Interviewer: Which surface of the target does this binder cover?

Designer: A mostly helical face, with a neighbouring strand and loops, on a YCII-related domain-containing protein from a Candidatus Lokiarchaeota archaeon. It mixes hydrophobic patches with polar and charged side chains. Structures and outcomes here are all computed rather than measured, so changes in binding reflect how a prediction rates each variant's interface.

Interviewer: The target sequence is: MIQNKKYFIGIIKPIREDFISNPTEAENKIMSEHFEYLKKLLKKDELLLAGPAINKENPFGIIIIKASSLGHAKELLFNDPSVKAKIQKVIEFEPFHVSLLKKLKD

The starting binder, a nanobody, is: QVQLVESGGGLVQPGRSLRLSCAASGYDDDLGFMAWYRQAPGKQRELVASIDLLGSTDYADSVKGRFTISRDNGKNTVYLQMNSLKPEDTAVYYCNVGGYAYWGQGTQVTVSS

Backbone model:
């Protein structure tokens, strides 16, 4: 079924201060599940892009979801294993529009 | 199951070079974000170098100009060329894939006279 999809930005952030510098084995396991979850979204055309912002003092991740509704996008974001396990928290969730995009090649 | 295997570590004299490799197996897709971290005894793990899906690289200030990260997507492998090694570079070096998702077991680099 073809649907008119929209974009939504989610920003997620580790809850524990030492997450990047001293991850636990339990955290590592959940983060691998998180990555696999995002790959599933990507294959289903439910993810436009995702990536880490690497900063020693303020790490976060950006997730741009493609979904037909705000409610669906919220479900996709909050079903992330790292969010469900409270390893990461959602600090921003909003509708998102592409206004400018660099062409890499014509 | 994704597995990361680091290699290329060892004992070297100051000023010498090493090339680390991290091969990913059990992974069918292109590896996106790939990075090298290091951890010295009694210290926290720190980012050394990263390369993203688009080839954009970033380096810790302490290694800029001496270390070069690169990737071979055909082999699902990331490399760290380490030139002009210093005793301060002594650490276990870890490969990371997927923004903290997968970690290798580490390879020891020791720089001493």
């Amino acid at each position: 079924m073809i649907q008119n999809k929209k974009y939504f930005i989610g920003i997620i952030k580790p809850i524990r201060e030492d997450f990047i510098s001293n991850p636990t084995e339990a955290e590592n396991k959940i983060m691998s599940e998180h990555f696999e979850y995002l790959k599933k979204l990507l294959k289903k055309d439910e993810l436009l892009l995702a990536g880490p912002a690497i900063n020693k003092e303020n790490p976060f991740g950006i997730i741009i979801i493609k979904a037909s509704s705000l409610g669906h996008a919220k479900e996709l974001l909050f079903n992330d294993p790292s969010v469900k396990a409270k390893i990461q928290k959602v600090i921003e969730f909003e509708p998102f529009h592409v206004s400018l995009l660099k062409k890499l090649k014509d | 199951q994704v597995q990361l295997v680091e290699s290329g570590g060892g004992l070297v004299q100051p000023g010498r070079s090493l090339r680390l490799s991290c091969a990913a197996s059990g992974y069918d897709d292109d590896l996106g974000f790939m990075a090298w971290y290091r951890q010295a005894p009694g210290k926290q793990r720190e980012l050394v170098a990263s390369i993203d899906l688009l080839g954009s690289t970033d380096y810790a200030d302490s290694v800029k100009g001496r270390f070069t990260i690169s990737r071979d997507n055909g082999k699902n492998t990331v490399y760290l060329q380490m030139n002009s090694l210093k005793p301060e570079d002594t650490a276990v070096y870890y490969c990371n894939v997927g923004g903290y998702a997968y970690w290798g077991q580490g390879t020891q680099v020791t720089v001493s006279s």

Numbering runs sequentially along each chain, with no antibody scheme. What comes of mutating the binder's glycine 99 to alanine? The glycine, in CDR3, only grazes the target's Met31 and Pro52.

Designer: The variant ranks higher and becomes the running best. Ala99 rests against Pro52, so its methyl group probably fills a small hydrophobic gap.

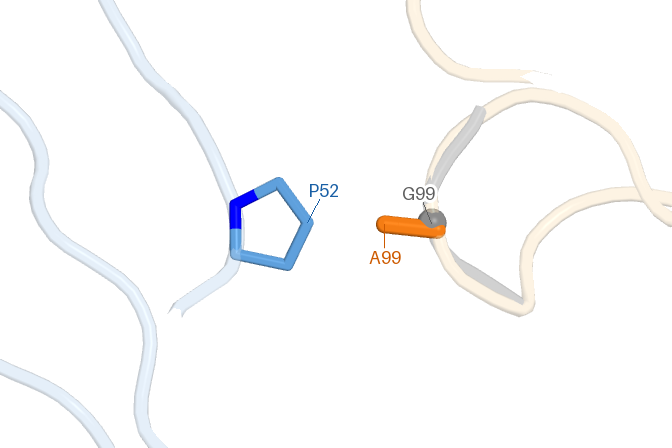
Glycine 99 to alanine beside Pro52, with the old side chain gray, the new one orange and the target blue. The close-ups each come from a single predicted structure, whose polar contacts are dashed; some don't hold up in repeat predictions, and the text doesn't count them.

Interviewer: In CDR2, aspartate 58 has no consistent contact with the target. What if it becomes tyrosine?

Designer: That ranks higher, and the mutation is carried forward. Tyr58 lies against the target's Ile54, a hydrophobic partner likely to suit a ring better than a charge. Elsewhere the binder's Tyr27 gains a hydrogen bond to Glu36 and its Asp29 meets Lys39, while its Tyr100 leaves Ile54, so the benefit may not all be local.

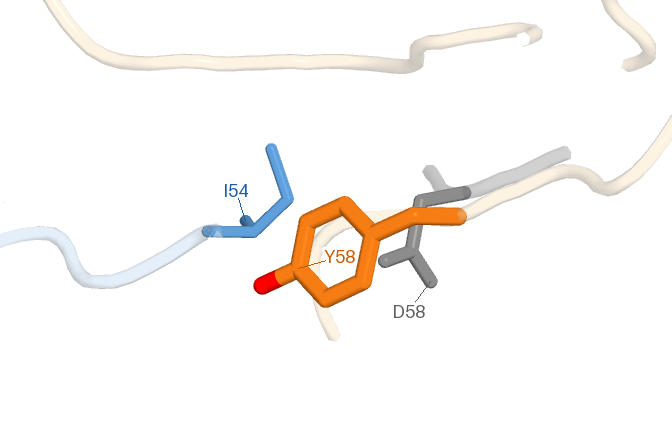
Aspartate 58 to tyrosine, with the target's Ile54.

Interviewer: And phenylalanine 33 to tyrosine, in CDR1? The original ring sits on the target's Pro52 and Ile54.

Designer: It ranks about level with the running best, so phenylalanine stays. Tyrosine touches the same residues, and its hydroxyl appears to add nothing.

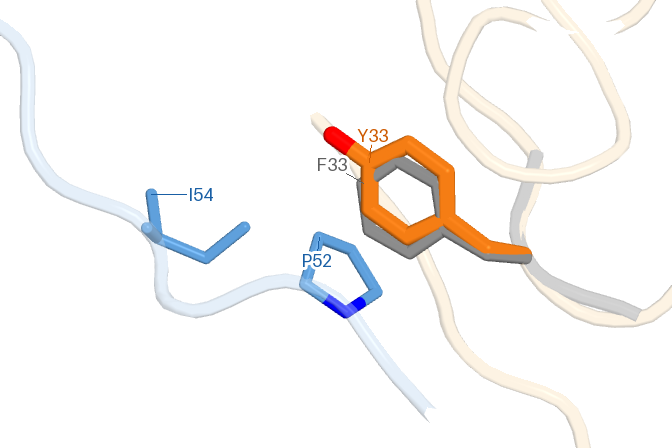
Phenylalanine 33 to tyrosine, near the target's Pro52 and Ile54.

Interviewer: Ala99 now leans on the target's Pro52. How does alanine 99 to phenylalanine fare?

Designer: This variant ranks lower. The ring reaches the target's Gly51 and Gly61 as well as Pro52, but the binder's Tyr100 loses Phe19 and Met31. The space seems to fit a methyl group, with anything as bulky as a ring disturbing its neighbour.

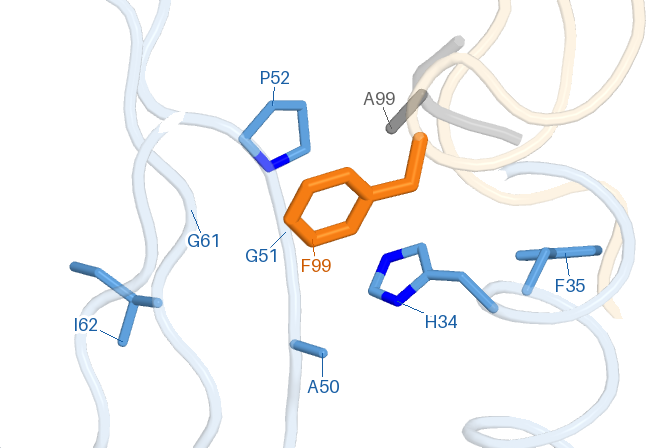
Alanine 99 to phenylalanine, among target residues including Gly51, Pro52 and Gly61.

Interviewer: What about tyrosine 58 to tryptophan, where the tyrosine covers the target's Ile54?

Designer: The ranking is essentially unchanged, and Tyr58 remains. Tryptophan also covers Ile54, and the binder's Ala101 picks up Ser32. Either aromatic ring apparently serves.

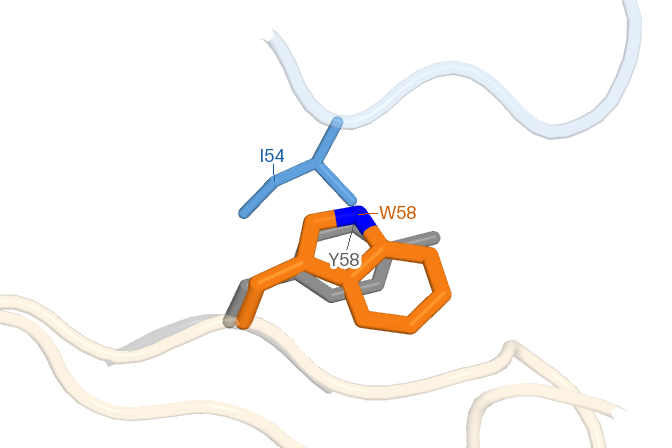
Tyrosine 58 to tryptophan, beside the target's Ile54.

Interviewer: In CDR3, Tyr100 nestles against the target's Phe19, Ile20 and Met31. What does tyrosine 100 to threonine do?

Designer: It ranks lower than the running best. Threonine retains only Phe19, presumably being too short to span that hydrophobic patch.

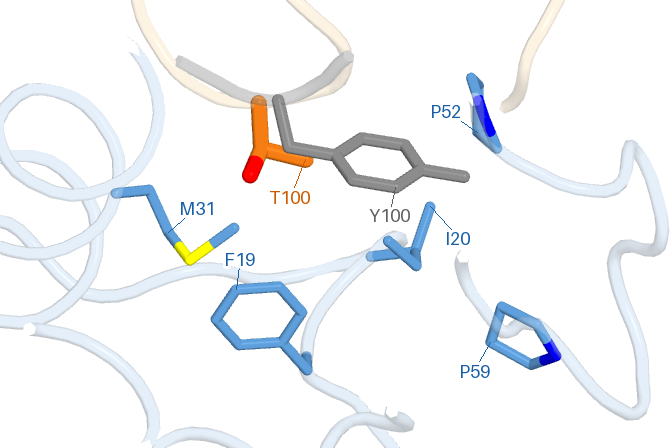
Tyrosine 100 to threonine, with target residues including Phe19, Ile20 and Met31.

Interviewer: Take leucine 31 to lysine, in CDR1. The leucine just brushes the target's Phe35.

Designer: The two rank about equally, so leucine is kept. Lysine finds no lasting partner. The binder's Asp28 gains a salt bridge to Lys39, while its Tyr27 loses hydrogen bonds to Glu36 and Lys39. Those shifts may offset each other.

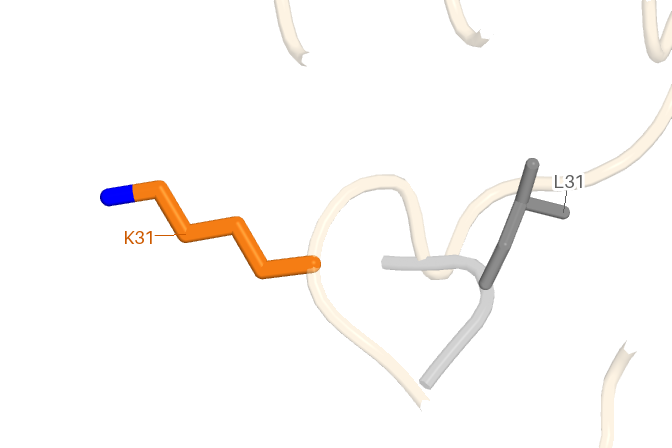
Leucine 31 to lysine, with the old binder overlaid on the new pose and no target residue near enough to draw.

Interviewer: Suppose phenylalanine 33, still on the target's Pro52 and Ile54, becomes leucine.

Designer: Leucine ranks higher, and this variant takes over as the running best. It keeps Pro52 but gives up Ile54, and the binder's Tyr37 comes away from Ile20. Those losses don't explain the gain. Perhaps a smaller hydrophobic side chain settles more easily here than either ring.

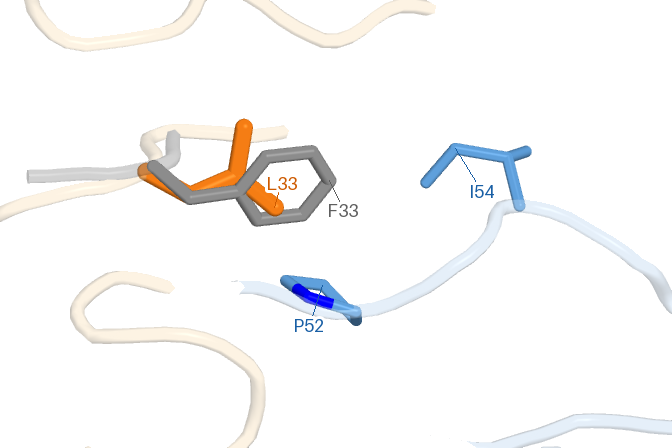
Phenylalanine 33 to leucine, with the target's Pro52 and Ile54.

Interviewer: Tyr102, in CDR3, lies along the target's Ser32 and Phe35 and hydrogen-bonds to Glu36. How about tyrosine 102 to valine?

Designer: That variant ranks far lower. Valine touches only Ser32, and the binder's Tyr27 loses its hold on Glu36 and its packing against Lys39. Tyrosine probably matters both for its ring against Phe35 and for its hydroxyl at Glu36.

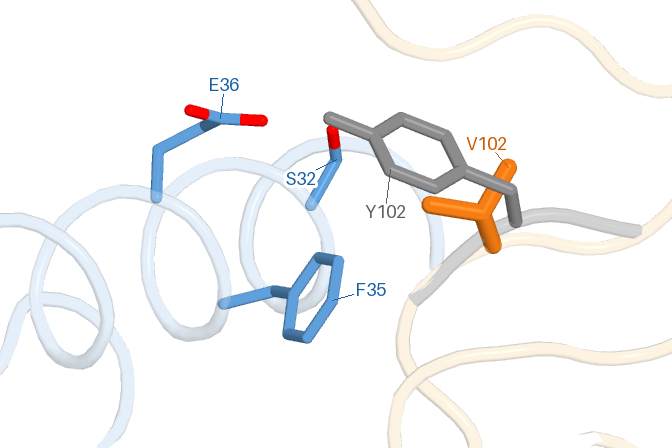
Tyrosine 102 to valine, facing the target's Ser32, Phe35 and Glu36.

Interviewer: In CDR1, the backbone of Asp30 hydrogen-bonds to the target's Lys39. What follows from aspartate 30 to serine?

Designer: There is little change in rank, and aspartate stays. Serine only skims Phe35 and Lys39, without the backbone bond, which suggests that bond is dispensable.

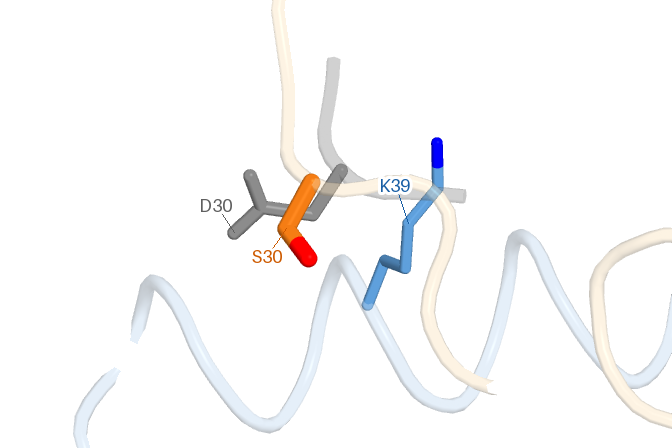
Aspartate 30 to serine, near the target's Lys39.

Interviewer: Its neighbour Asp29 presses against the target's Lys39 and forms salt bridges with Lys39 and Lys43. And aspartate 29 to isoleucine?

Designer: The design ranks much lower. Isoleucine makes no stable contact, the binder's Tyr27 loses Glu36, and its Asp30 loses the bond to Lys39. A new backbone hydrogen bond from the binder's Ala101 to Ser32 doesn't compensate. Pairing with the lysines likely anchors this loop, which a hydrocarbon cannot do.

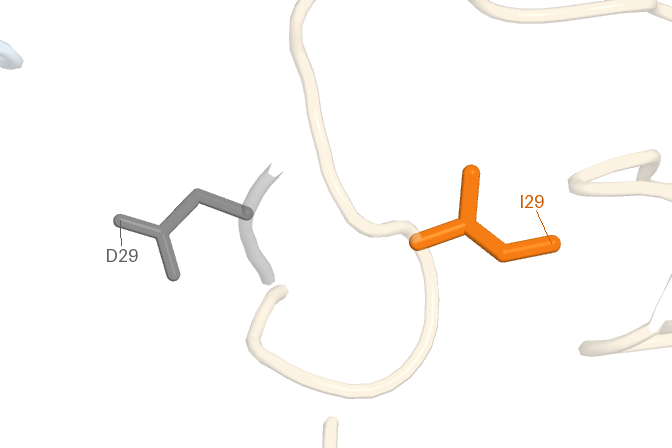
Aspartate 29 to isoleucine, with the old binder superposed on the new pose and no target residue close enough to show.

Interviewer: Starting from those same salt bridges, what about aspartate 29 to glutamate?

Designer: It ranks roughly the same, leaving Asp29 in place. Glutamate preserves the bridges to the target's Lys39 and Lys43, so negative charge seems to count for more than exact length.

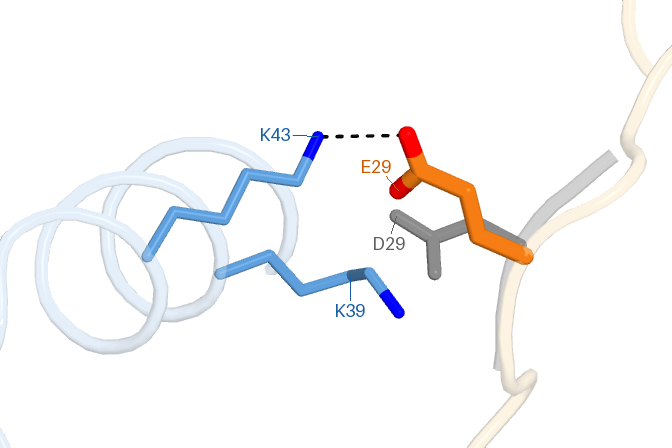
Aspartate 29 to glutamate, with the target's Lys39 and Lys43.

Interviewer: Gly98, in CDR3, hardly reaches the target's Phe35. How does glycine 98 to leucine compare?

Designer: It ranks far lower than the running best. Leucine does settle against Phe35, but the binder's Tyr27 loses its bond to Glu36 and its packing on Glu36 and Lys39. The added bulk may crowd CDR1, or the backbone may need glycine's flexibility.

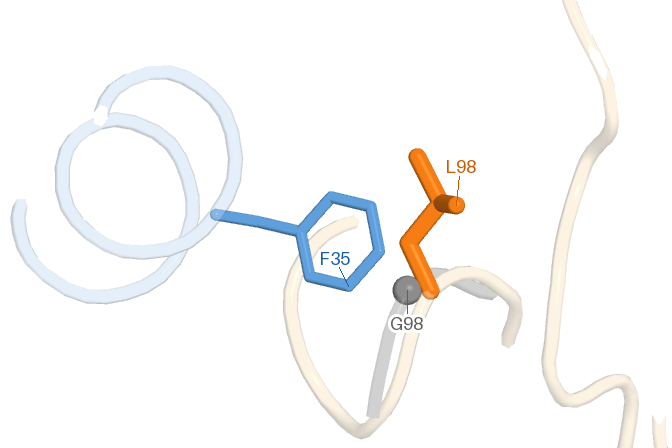
Glycine 98 to leucine, beside the target's Phe35.

Interviewer: Now tyrosine 102 to leucine, replacing the residue that meets the target's Ser32, Phe35 and Glu36?

Designer: This one ranks far lower too. Leucine merely grazes Ser32. The binder's Tyr100 gains Pro52, but its Tyr27 loses Glu36 and its Asp29 no longer packs against Lys39. With valine behaving similarly, hydrophobicity alone looks insufficient, though neither variant separates the ring's role from the hydroxyl's.

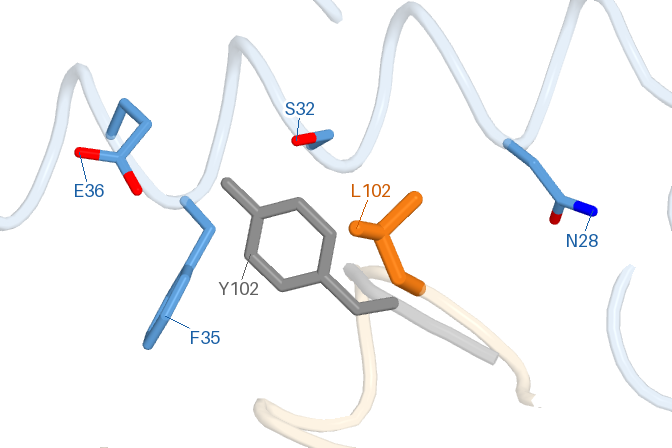
Tyrosine 102 to leucine, with the target's Asn28, Ser32, Phe35 and Glu36.

Interviewer: The binder's Leu54, in CDR2, rests on the target's Leu104. What happens with leucine 54 to lysine?

Designer: Lysine ranks lower. It makes only glancing contact with the target's Leu104 and Lys105. A hydrophobic pairing is lost, and bringing a positive charge near another lysine may add to the cost.

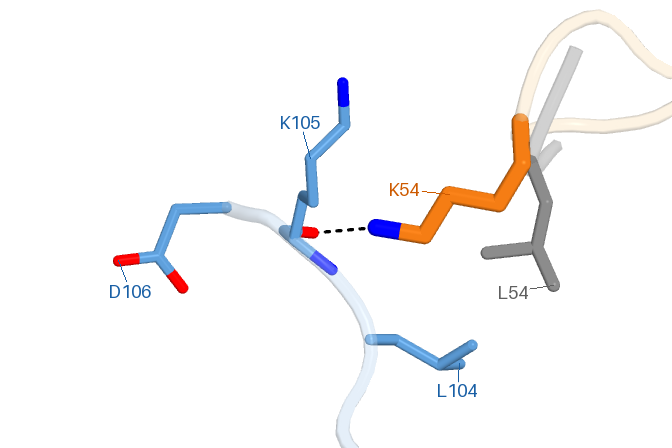
Leucine 54 to lysine, near the target's Leu104, Lys105 and Asp106.

Interviewer: And aspartate 30 to glutamine, at the residue whose backbone bonds to the target's Lys39?

Designer: The variant ranks lower. Glutamine lacks that bond and lightly brushes the target's Phe35, Lys39 and Leu42. Serine also lacks it, with no such penalty, so the contacts don't settle the cause. The longer side chain may fit less well.

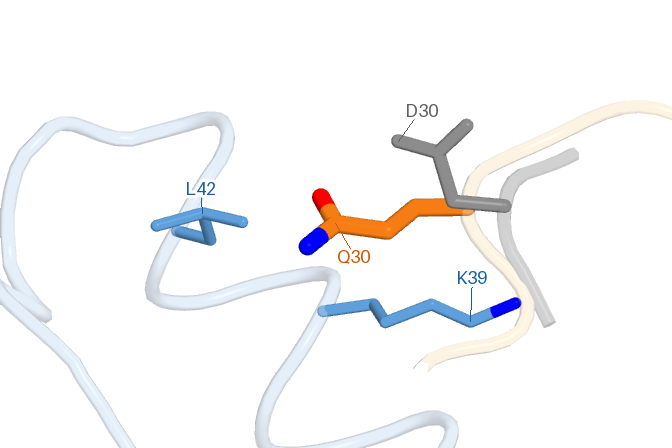
Aspartate 30 to glutamine, with the target's Lys39 and Leu42.

Interviewer: What of tyrosine 100 to aspartate, where the ring covers the target's Phe19, Ile20 and Met31?

Designer: It ranks lower, although the binder's Ala101 gains a backbone hydrogen bond to Ser32. Aspartate scarcely reaches the patch. Like threonine it is short, and its charge is probably unwelcome on a hydrophobic surface.

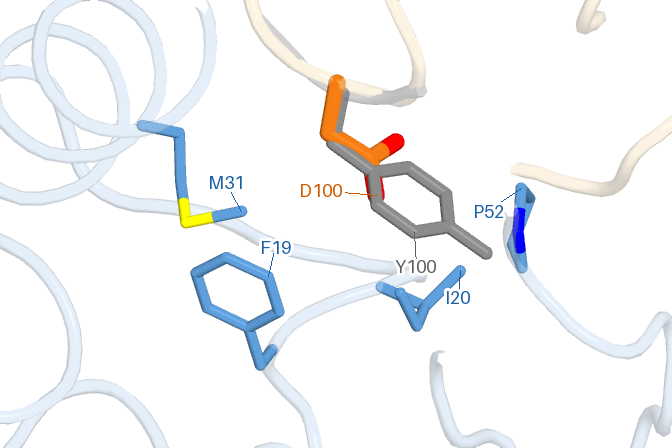
Tyrosine 100 to aspartate, with the target's Phe19, Ile20, Met31 and Pro52.

Interviewer: Which design is best overall?

Designer: The one carrying glycine 99 to alanine, aspartate 58 to tyrosine and phenylalanine 33 to leucine. It ranks far higher than the start, and its interface is predicted with confidence.

Its sequence is: QVQLVESGGGLVQPGRSLRLSCAASGYDDDLGLMAWYRQAPGKQRELVASIDLLGSTYYADSVKGRFTISRDNGKNTVYLQMNSLKPEDTAVYYCNVGAYAYWGQGTQVTVSS

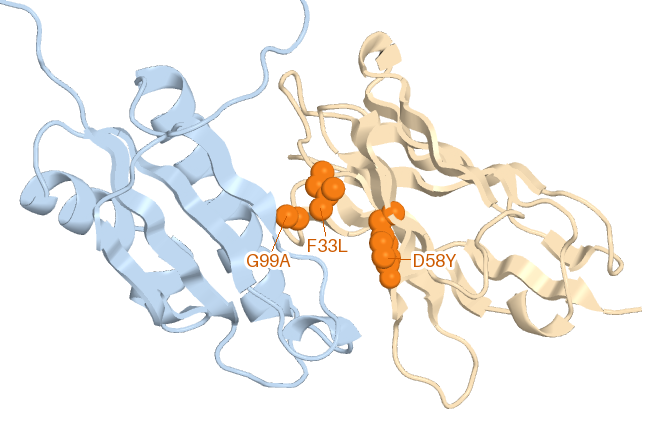
The final complex, with the target pale blue, the binder pale orange and the side chains that differ from the start as orange spheres.

Interviewer: So what does this target want from a binder?

Designer: Along the helical face, the predictions favor tyrosine at binder position 102, against the target's Phe35 and Glu36, and an acidic residue at 29 for Lys39 and Lys43. For the hydrophobic patches they favor tyrosine at 100 over Phe19, Ile20 and Met31, an aromatic ring at 58 on Ile54, and leucine at 54 on Leu104. Around the target's Pro52 they prefer modest sizes: alanine at 99 and leucine at 33.

The binder's Tyr27, Ala101 and framework residues Gln44, Arg45 and Trp103 also make contact, but no variant tests them. Tyr27 loses its bond to Glu36 in every variant that ranks far lower, though also in one that holds level, so that bond alone is not decisive.

The predictions disfavor bulk at binder positions 98 and 99, aliphatic replacements at 29 and 102, short polar residues at 100, lysine at 54 and glutamine at 30. A new contact can cost more than it brings when it unsettles the neighbouring ones.